# Side-chain swaps in a minibinder against Sphingobacterium thiamine-phosphate synthase

The binder covered a mostly helical surface of thiamine-phosphate synthase from Sphingobacterium, where small alanine and cysteine side chains lay among charged ones. All structures and binding outcomes described here were computed, not measured.

Target sequence: MIIALTAEETVVGELEIIPALFEQGLDLLHLRKYHFTDAQMCRYIASIGEQYHSRLVLHSHPHLSAALGIYRVHINEQRRSRGLFDKQFANCICSTSVHQIQKFNTLEDCWDYAFLSPVFPSISKSGYGERDTVLDQLAFRSNFNVNLIALGGITATNCLLALQAGVDGIALLGSLWCQPDPIQNFILCKETLSQDYNIFHRG

Starting binder, 80 residues: MRSREEKIAFIKDFFEKNGLNPKDLFGEDYDPDDMNEDSFEVFLIVMKFAVRNRPIFKGFSQERKDEIIEQLEEFEKEKQ

Predicted starting complex, target first:
């Protein structure tokens, strides 16, 4: 399973690129645009062909689910931890995020999948602290009732390593949008994972 | 430019006139009286999309769907 997230900032041509990614075999797209108003998000979704709407996940604007008829929603770690998963999502397919495998292991089976991040380092300039990656924590996975999706620093060169470490899928963000030719970047990741036949054809 | 009160009245009349329950489309917590400029634009976009695509409109004739679209578009075209 290959998932993508939108970049927070507008990417030139992204509305043409999204359909091409789906036609190349993208499974799901998380719509993560925290600076959008509700109307901006609705216009964005309306510009994505309706044949793709069942594969969209409302990430930044889950409250639009009923209005848009889009029933895949993302509940972030902060909202999940505060018990803010409410009745409006009772008929939704829900995803969430975790940052430690111990938190992933505690997830109930009401979650379709969860992002575990960051699996690989990203380029981050900071004068303080190190950003801990969680790749090595995958050996301690004990929950197989929820799909585990690797996020953070995933590229064509490391995506197979994440899969071999025991994830059920990968999520692309920076390697997709922050590099030239997002469609080619996706194809490279997909082709790298296709060298392990059991992943793409067993479903 | 239409007032907030005119927009609220349009939303309420629109659902009544067309025999639609707003909660079927916008959820149990939808309240036209909480309308602001952003949510009014959401209403217009969502209703035009829903008439074409949502299953609850599958039994509507094309003429009825076109009338709904005209209502929305005529209200949008009013100038300040």
């Amino acid at each position: 399973m290959i998932i993508a997230l939108t970049a927070e900032e507008t990417v030139v041509g992204e509305l043409e690129i999204i359909p091409a990614l789906f036609e190349q075999g993208l499974d799901l797209l998380h719509l993560r645009k925290y600076h959008f108003t509700d109307a901006q998000m609705c216009r964005y979704i309306a510009s994505i062909g309706e044949q793709y709407h069942s594969r969209l996940v409302l990430h930044s604007h889950p409250h639009l689910s009923a209005a848009l008829g889009i029933y895949r929603v993302h509940i972030n770690e902060q909202r999940r931890s505060r018990g803010l998963f409410d009745k409006q999502f009772a008929n939704c397919i829900c995803s969430t995020s975790v940052h430690q495998i111990q938190k992933f292991n505690t997830l109930e089976d009401c979650w379709d999948y969860a992002f575990l991040s960051p699996v690989f380092p990203s380029i981050s300039k900071s004068g303080y602290g190190e950003r801990d990656t969680v790749l090595d924590q995958l050996a301690f996975r004990s929950n197989f009732n929820v799909n585990l999706i690797a996020l953070g620093g995933i590229t064509a060169t490391n995506c197979l390593l994440a899969l071999q470490a025991g994830v059920d899928g990968i999520a692309l963000l920076g390697s997709l949008w922050c590099q030239p030719d997002p469609i080619q970047n996706f194809i490279l990741c997909k082709e790298t994972l296709s060298q392990d036949y059991n992943i793409f054809h067993r479903g | 430019m239409r007032s907030r009160e005119e927009k609220i009245a349009f939303i309420k009349d629109f659902f009544e006139k067309n025999g639609l329950n707003p909660k079927d489309l916008f959820g149990e917590d939808y309240d036209p009286d909480d309308m602001n400029e952003d949510s009014f634009e959401v209403f217009l976009i969502v209703m035009k999309f829903a008439v074409r695509n949502r299953p609850i409109f599958k039994g509507f004739s094309q003429e009825r769907k076109d009338e709904i679209i005209e209502q929305l578009e005529e209200f949008e075209k009013e100038k300040q």

The binder's third helix ran from the target's Thr37 and Ala39, past Cys42 and Arg43, to Glu50 and His53. Its second helix and the loop after the third reached the target's Ala66 and Ala67. Each trial modified the current lead, initially the starting design, and was compared with it.

## Trial 1: V46F

Binder Val46, in the third helix, packed against target Ala67. With phenylalanine there, predicted binding deteriorated sharply, and no reliable bound structure emerged. The ring probably needed more room than this site offered.

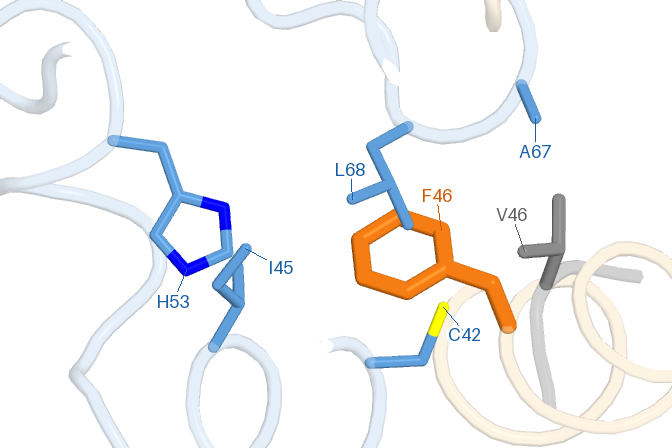
V46F near target Cys42, Ala67 and Leu68, with the old side chain gray, the new one orange and target residues blue. The close-ups each come from a single predicted structure, whose polar contacts are dashed; the text counts only contacts that most of the models share.

## Trial 2: L25T

Binder Leu25, in the second helix, shared a backbone-to-backbone hydrogen bond with target Ala67. The threonine variant was computed to be about equivalent, and was not kept. Thr25 only grazed target Ala66 and Ala67, and binder Phe49 lost its packing on target Glu50. Neither contact appeared essential.

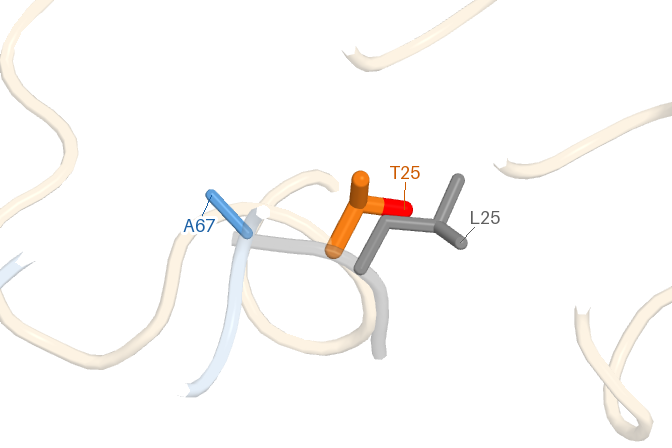
L25T beside target Ala67.

## Trial 3: L25I and K79L

These swaps paired Leu25, with its backbone bond to target Ala67, and Lys79, a fourth-helix residue without steady target contact. Predicted affinity rose, and the variant became the current lead. Ile25 merely brushed target Ala66 and Ala67, while Leu79 also lacked steady contact. The contacts did not explain the gain, and neither swap could be credited alone.

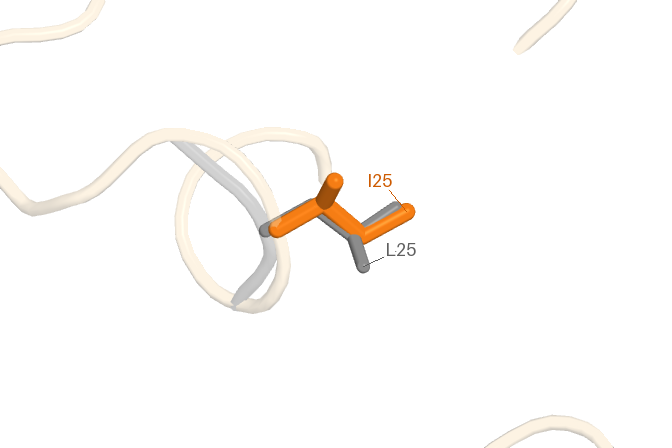
L25I, with no target residue close enough to be drawn.

## Trial 4: D38E

Binder Asp38, in the third helix, hydrogen-bonded to target Thr37 and the backbone of target Asp38 and Ala39, despite the nearby like charge. Introducing glutamate greatly lowered predicted binding and left the docking uncertain. An extra methylene probably carried the carboxylate past its hydrogen-bond partners.

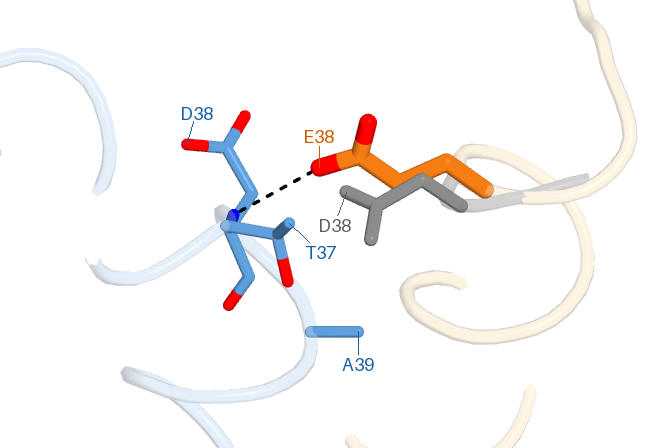
D38E beside target Thr37, Asp38 and Ala39.

## Trial 5: V42Y

Binder Val42, one helical turn further along, packed against target Asp38, Ala39 and Cys42. Tyrosine made modelled binding much weaker, with no dependable placement on the target. A large ring plausibly prevented the helices from approaching closely.

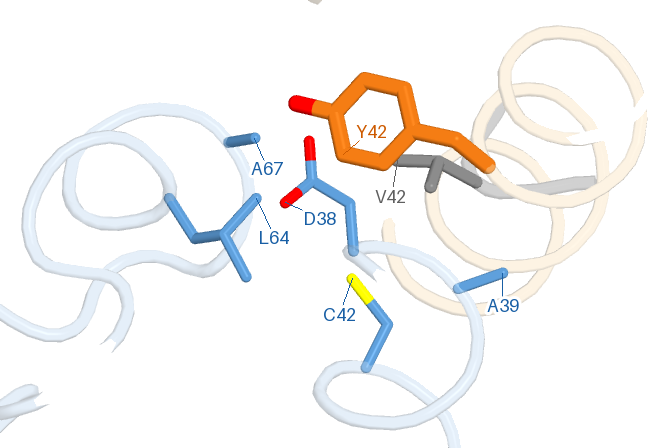
V42Y among target Asp38, Ala39, Cys42, Leu64 and Ala67.

## Trial 6: E41R

Binder Glu41, in the third helix, lay against target Ala39 and formed a salt bridge with Arg43. On changing it to arginine, predicted binding deteriorated severely. The complex could not be modelled with confidence, probably because an attractive charge pair had become two opposing positive charges.

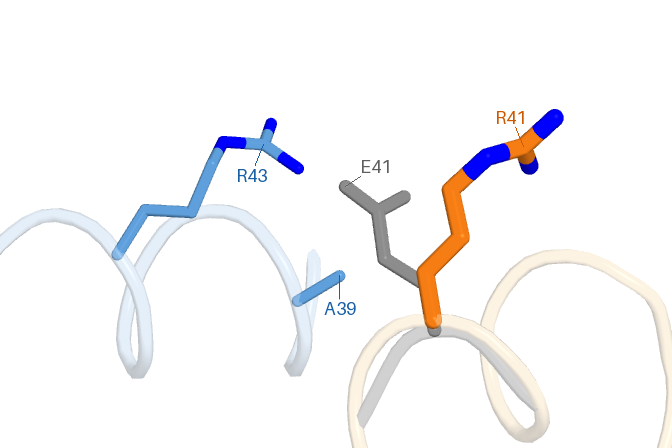
E41R laid onto the earlier design's pose, near target Ala39 and Arg43.

## Trial 7: R54V

Binder Arg54, in the loop after the third helix, hydrogen-bonded to the backbone of target Ala66. The valine variant was computed to be far worse and had no convincing bound arrangement. Valine's short, nonpolar side chain cannot donate a hydrogen bond, which may explain the loss.

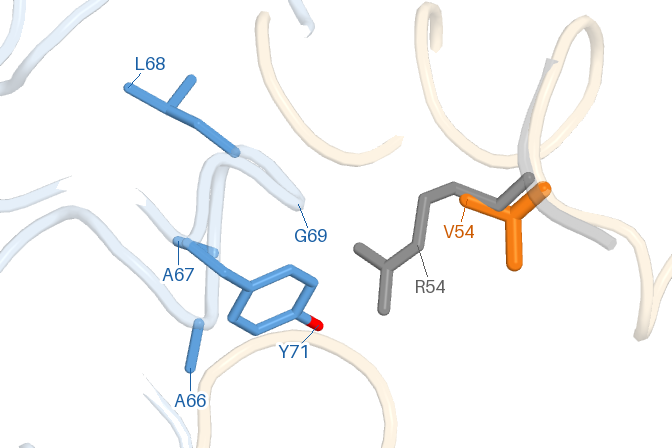
R54V laid onto the earlier design's pose, near target Ala66, Ala67, Gly69 and Tyr71.

## Trial 8: E41P and V42D

Binder Glu41 bridged to target Arg43, and Val42 rested on target Asp38, Ala39 and Cys42. With both replaced, predicted affinity fell steeply and the binding mode was unresolved. Proline removes the charge and can distort a helix, while aspartate would bring an acid toward target Asp38. Either could have been responsible.

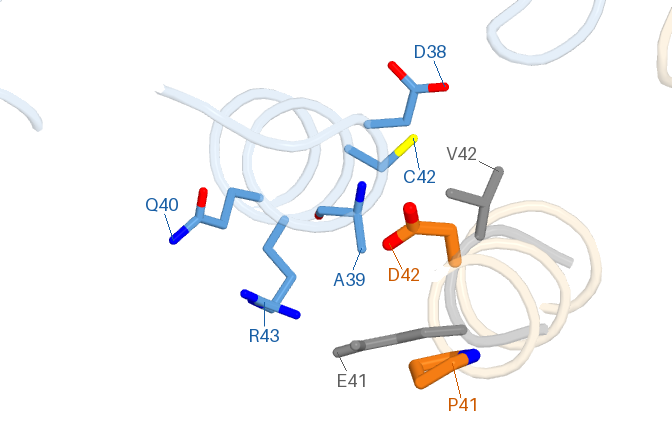
E41P and V42D laid onto the earlier design's pose, near target Asp38, Ala39, Cys42 and Arg43.

## Trial 9: F26I

Binder Phe26, in the second helix, packed against target Ala67. Introducing isoleucine lowered predicted binding. Ile26 scarcely reached Ala67, suggesting that the ring filled this space better or helped support the binder's own helices.

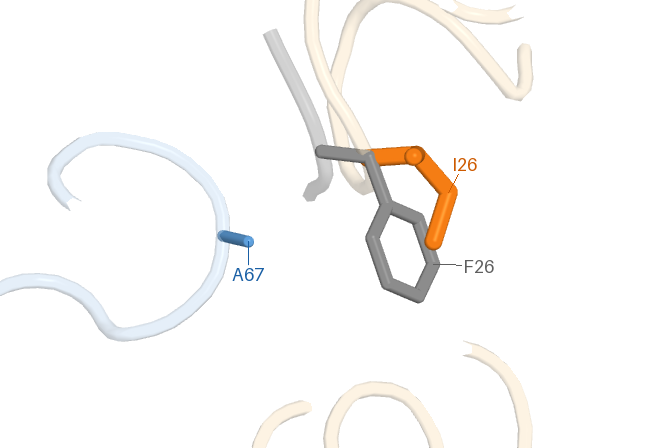
F26I beside target Ala67.

## Trial 10: R54F

This swap replaced binder Arg54, the hydrogen-bond donor to target Ala66, with phenylalanine. It made modelled binding far weaker, and no trustworthy complex was obtained. As with valine, the missing donor was a likely cause, and greater hydrophobic bulk did not compensate.

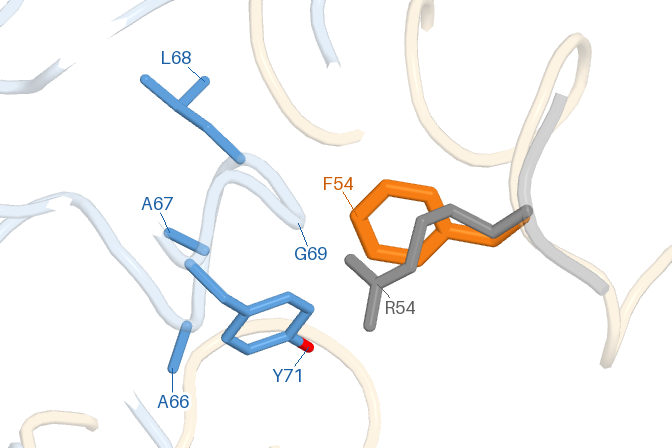
R54F near target Ala66, Ala67, Gly69 and Tyr71.

## Trial 11: V46F

Binder Val46, still against target Ala67, was again changed to phenylalanine, now alongside Ile25 and Leu79. Predicted binding deteriorated markedly, without a reliable docking. The repeat supported the inference that a ring was too large here.

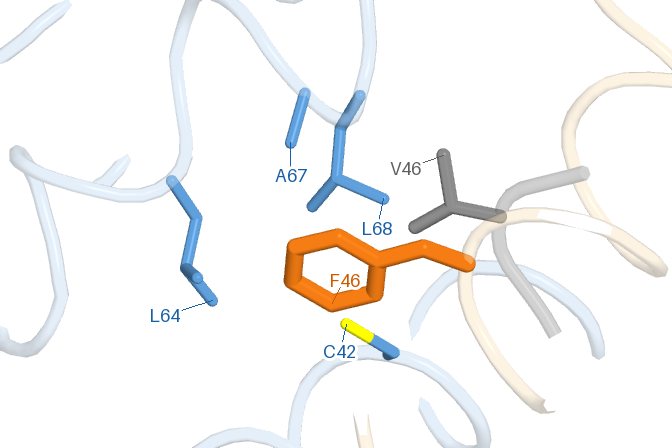
V46F among target Cys42, Leu64, Ala67 and Leu68.

## Trial 12: D38N

Binder Asp38, hydrogen-bonded around target Thr37, was exchanged for its neutral amide counterpart. The variant was computed to be much worse, with an uncertain position on the target. Any relief of repulsion from target Asp38 was apparently outweighed. Together with D38E, this suggested that both the carboxylate and its short reach mattered, as expected for a group accepting backbone hydrogen bonds at the start of a helix.

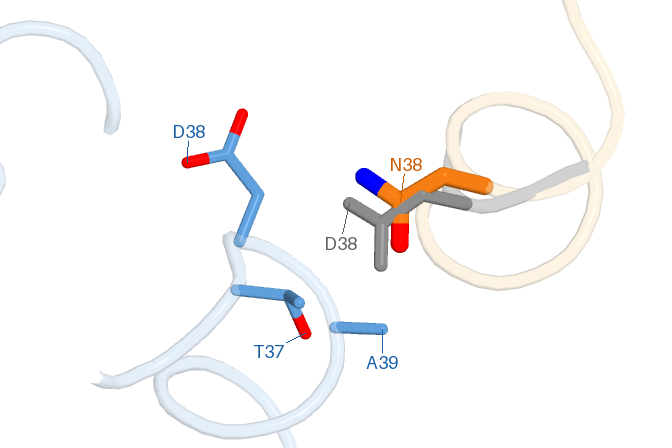
D38N beside target Thr37, Asp38 and Ala39.

## Trial 13: D38E and R54E

Binder Asp38 bonded around target Thr37, and Arg54 to target Ala66, at opposite ends of the interface. With glutamate at both, predicted affinity fell drastically and no credible complex formed in the model. D38E alone had already caused a large loss, so the effect of R54E, which also removed a donor, could not be separated.

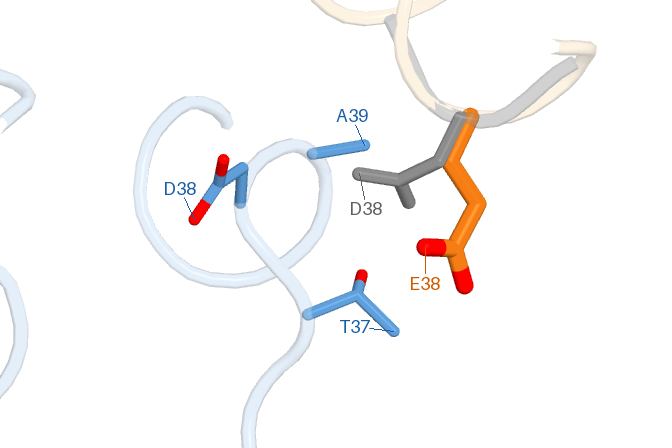
D38E laid onto the earlier design's pose, beside target Thr37, Asp38 and Ala39.

## Trial 14: V42I

Binder Val42, seated on target Asp38, Ala39 and Cys42, gained a single methylene. Introducing isoleucine strongly lowered predicted binding and left the bound structure in doubt. Since both residues are branched and nonpolar, this result and V42Y pointed to a tight size limit.

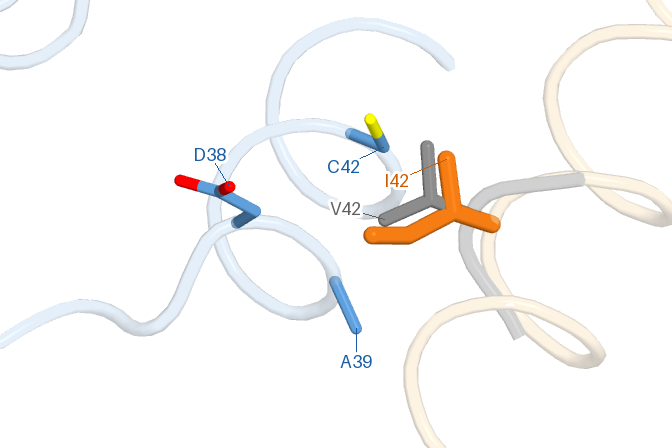
V42I beside target Asp38, Ala39 and Cys42.

## Trial 15: R54K

Binder Arg54, bonded to the backbone of target Ala66, was changed to lysine. This made modelled binding stronger, and the variant became the current lead. Lys54 kept the hydrogen bond, although binder Phe26 no longer packed on target Ala67. Unlike valine and phenylalanine, lysine offered a long, positive donor, but the contacts did not show why it surpassed arginine.

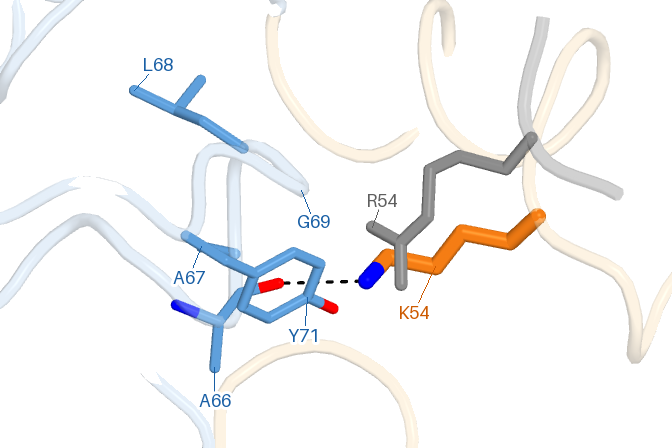
R54K near target Ala66, Ala67, Gly69 and Tyr71.

## Trial 16: F49L

Binder Phe49, late in the third helix, packed against target Glu50 and Leu68 in the current lead. With leucine, predicted binding improved greatly, and the swap was carried forward. Leu49 retained the Glu50 contact but not the one with Leu68. The smaller side chain may have let the helix settle more comfortably, though the contacts alone did not establish this.

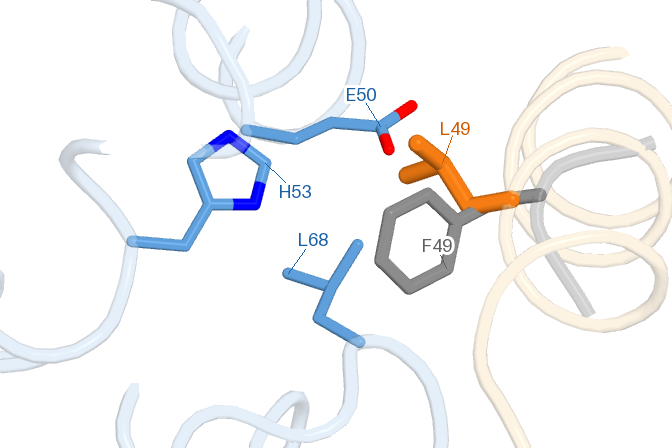
F49L near target Glu50, His53 and Leu68.

## Trial 17: F26D and V46H

Binder Phe26 by now only skimmed target Ala67, while Val46 still packed against it. The double variant was computed to be far worse and could not be docked reliably. Histidine placed a ring where phenylalanine had fared poorly, and aspartate put charge at a formerly nonpolar position. Their separate effects remained unknown.

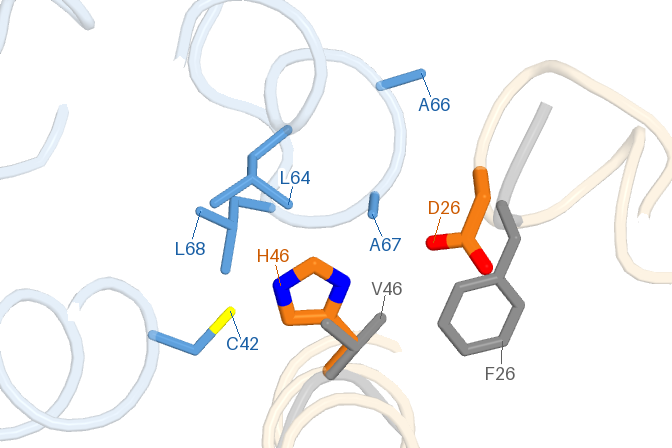
F26D and V46H laid onto the earlier design's pose, near target Cys42, Ala66, Ala67 and Leu68.

## What the predictions favored at this target

The best design came from trial 16 and carried L25I, F49L, R54K and K79L. Its interface was modelled with confidence, and its predicted binding far exceeded that of the start.

Final binder: MRSREEKIAFIKDFFEKNGLNPKDIFGEDYDPDDMNEDSFEVFLIVMKLAVRNKPIFKGFSQERKDEIIEQLEEFEKELQ

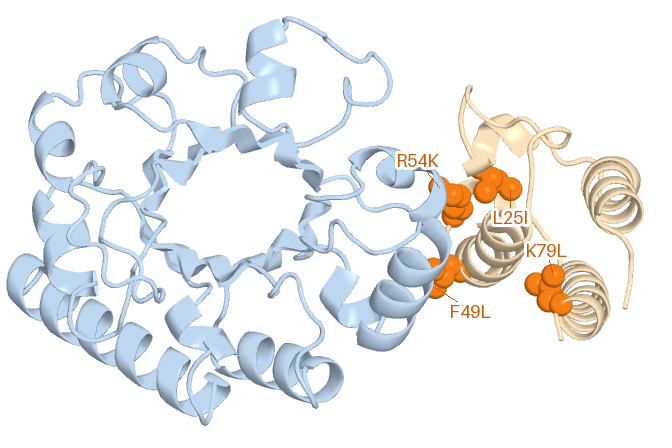
The final complex, with the target pale blue, the binder pale orange and side chains that differ from the start as orange spheres.

The predictions favored compact nonpolar side chains along the binder's third helix: valine at 42 against target Ala39 and Cys42, valine at 46 against Ala67, and leucine at 49 against Glu50. Binder Ile45 packed on target Cys42 and Arg43 but was never varied.

Around this core, they favored aspartate at binder position 38 for the hydrogen bonds near target Thr37, glutamate at 41 opposite Arg43, and a long, positive donor at 54, preferably lysine, for the Ala66 backbone. Binder Arg52 and Asn53, both untested, supplied a salt bridge and a hydrogen bond to target Glu50. At the margin, position 25 tolerated substitution, while phenylalanine outperformed isoleucine at 26.

The changes to avoid, according to the predictions, were added bulk at 42 or 46, charge reversal at 41, nonpolar residues at 54, and even conservative replacements of the binder's Asp38.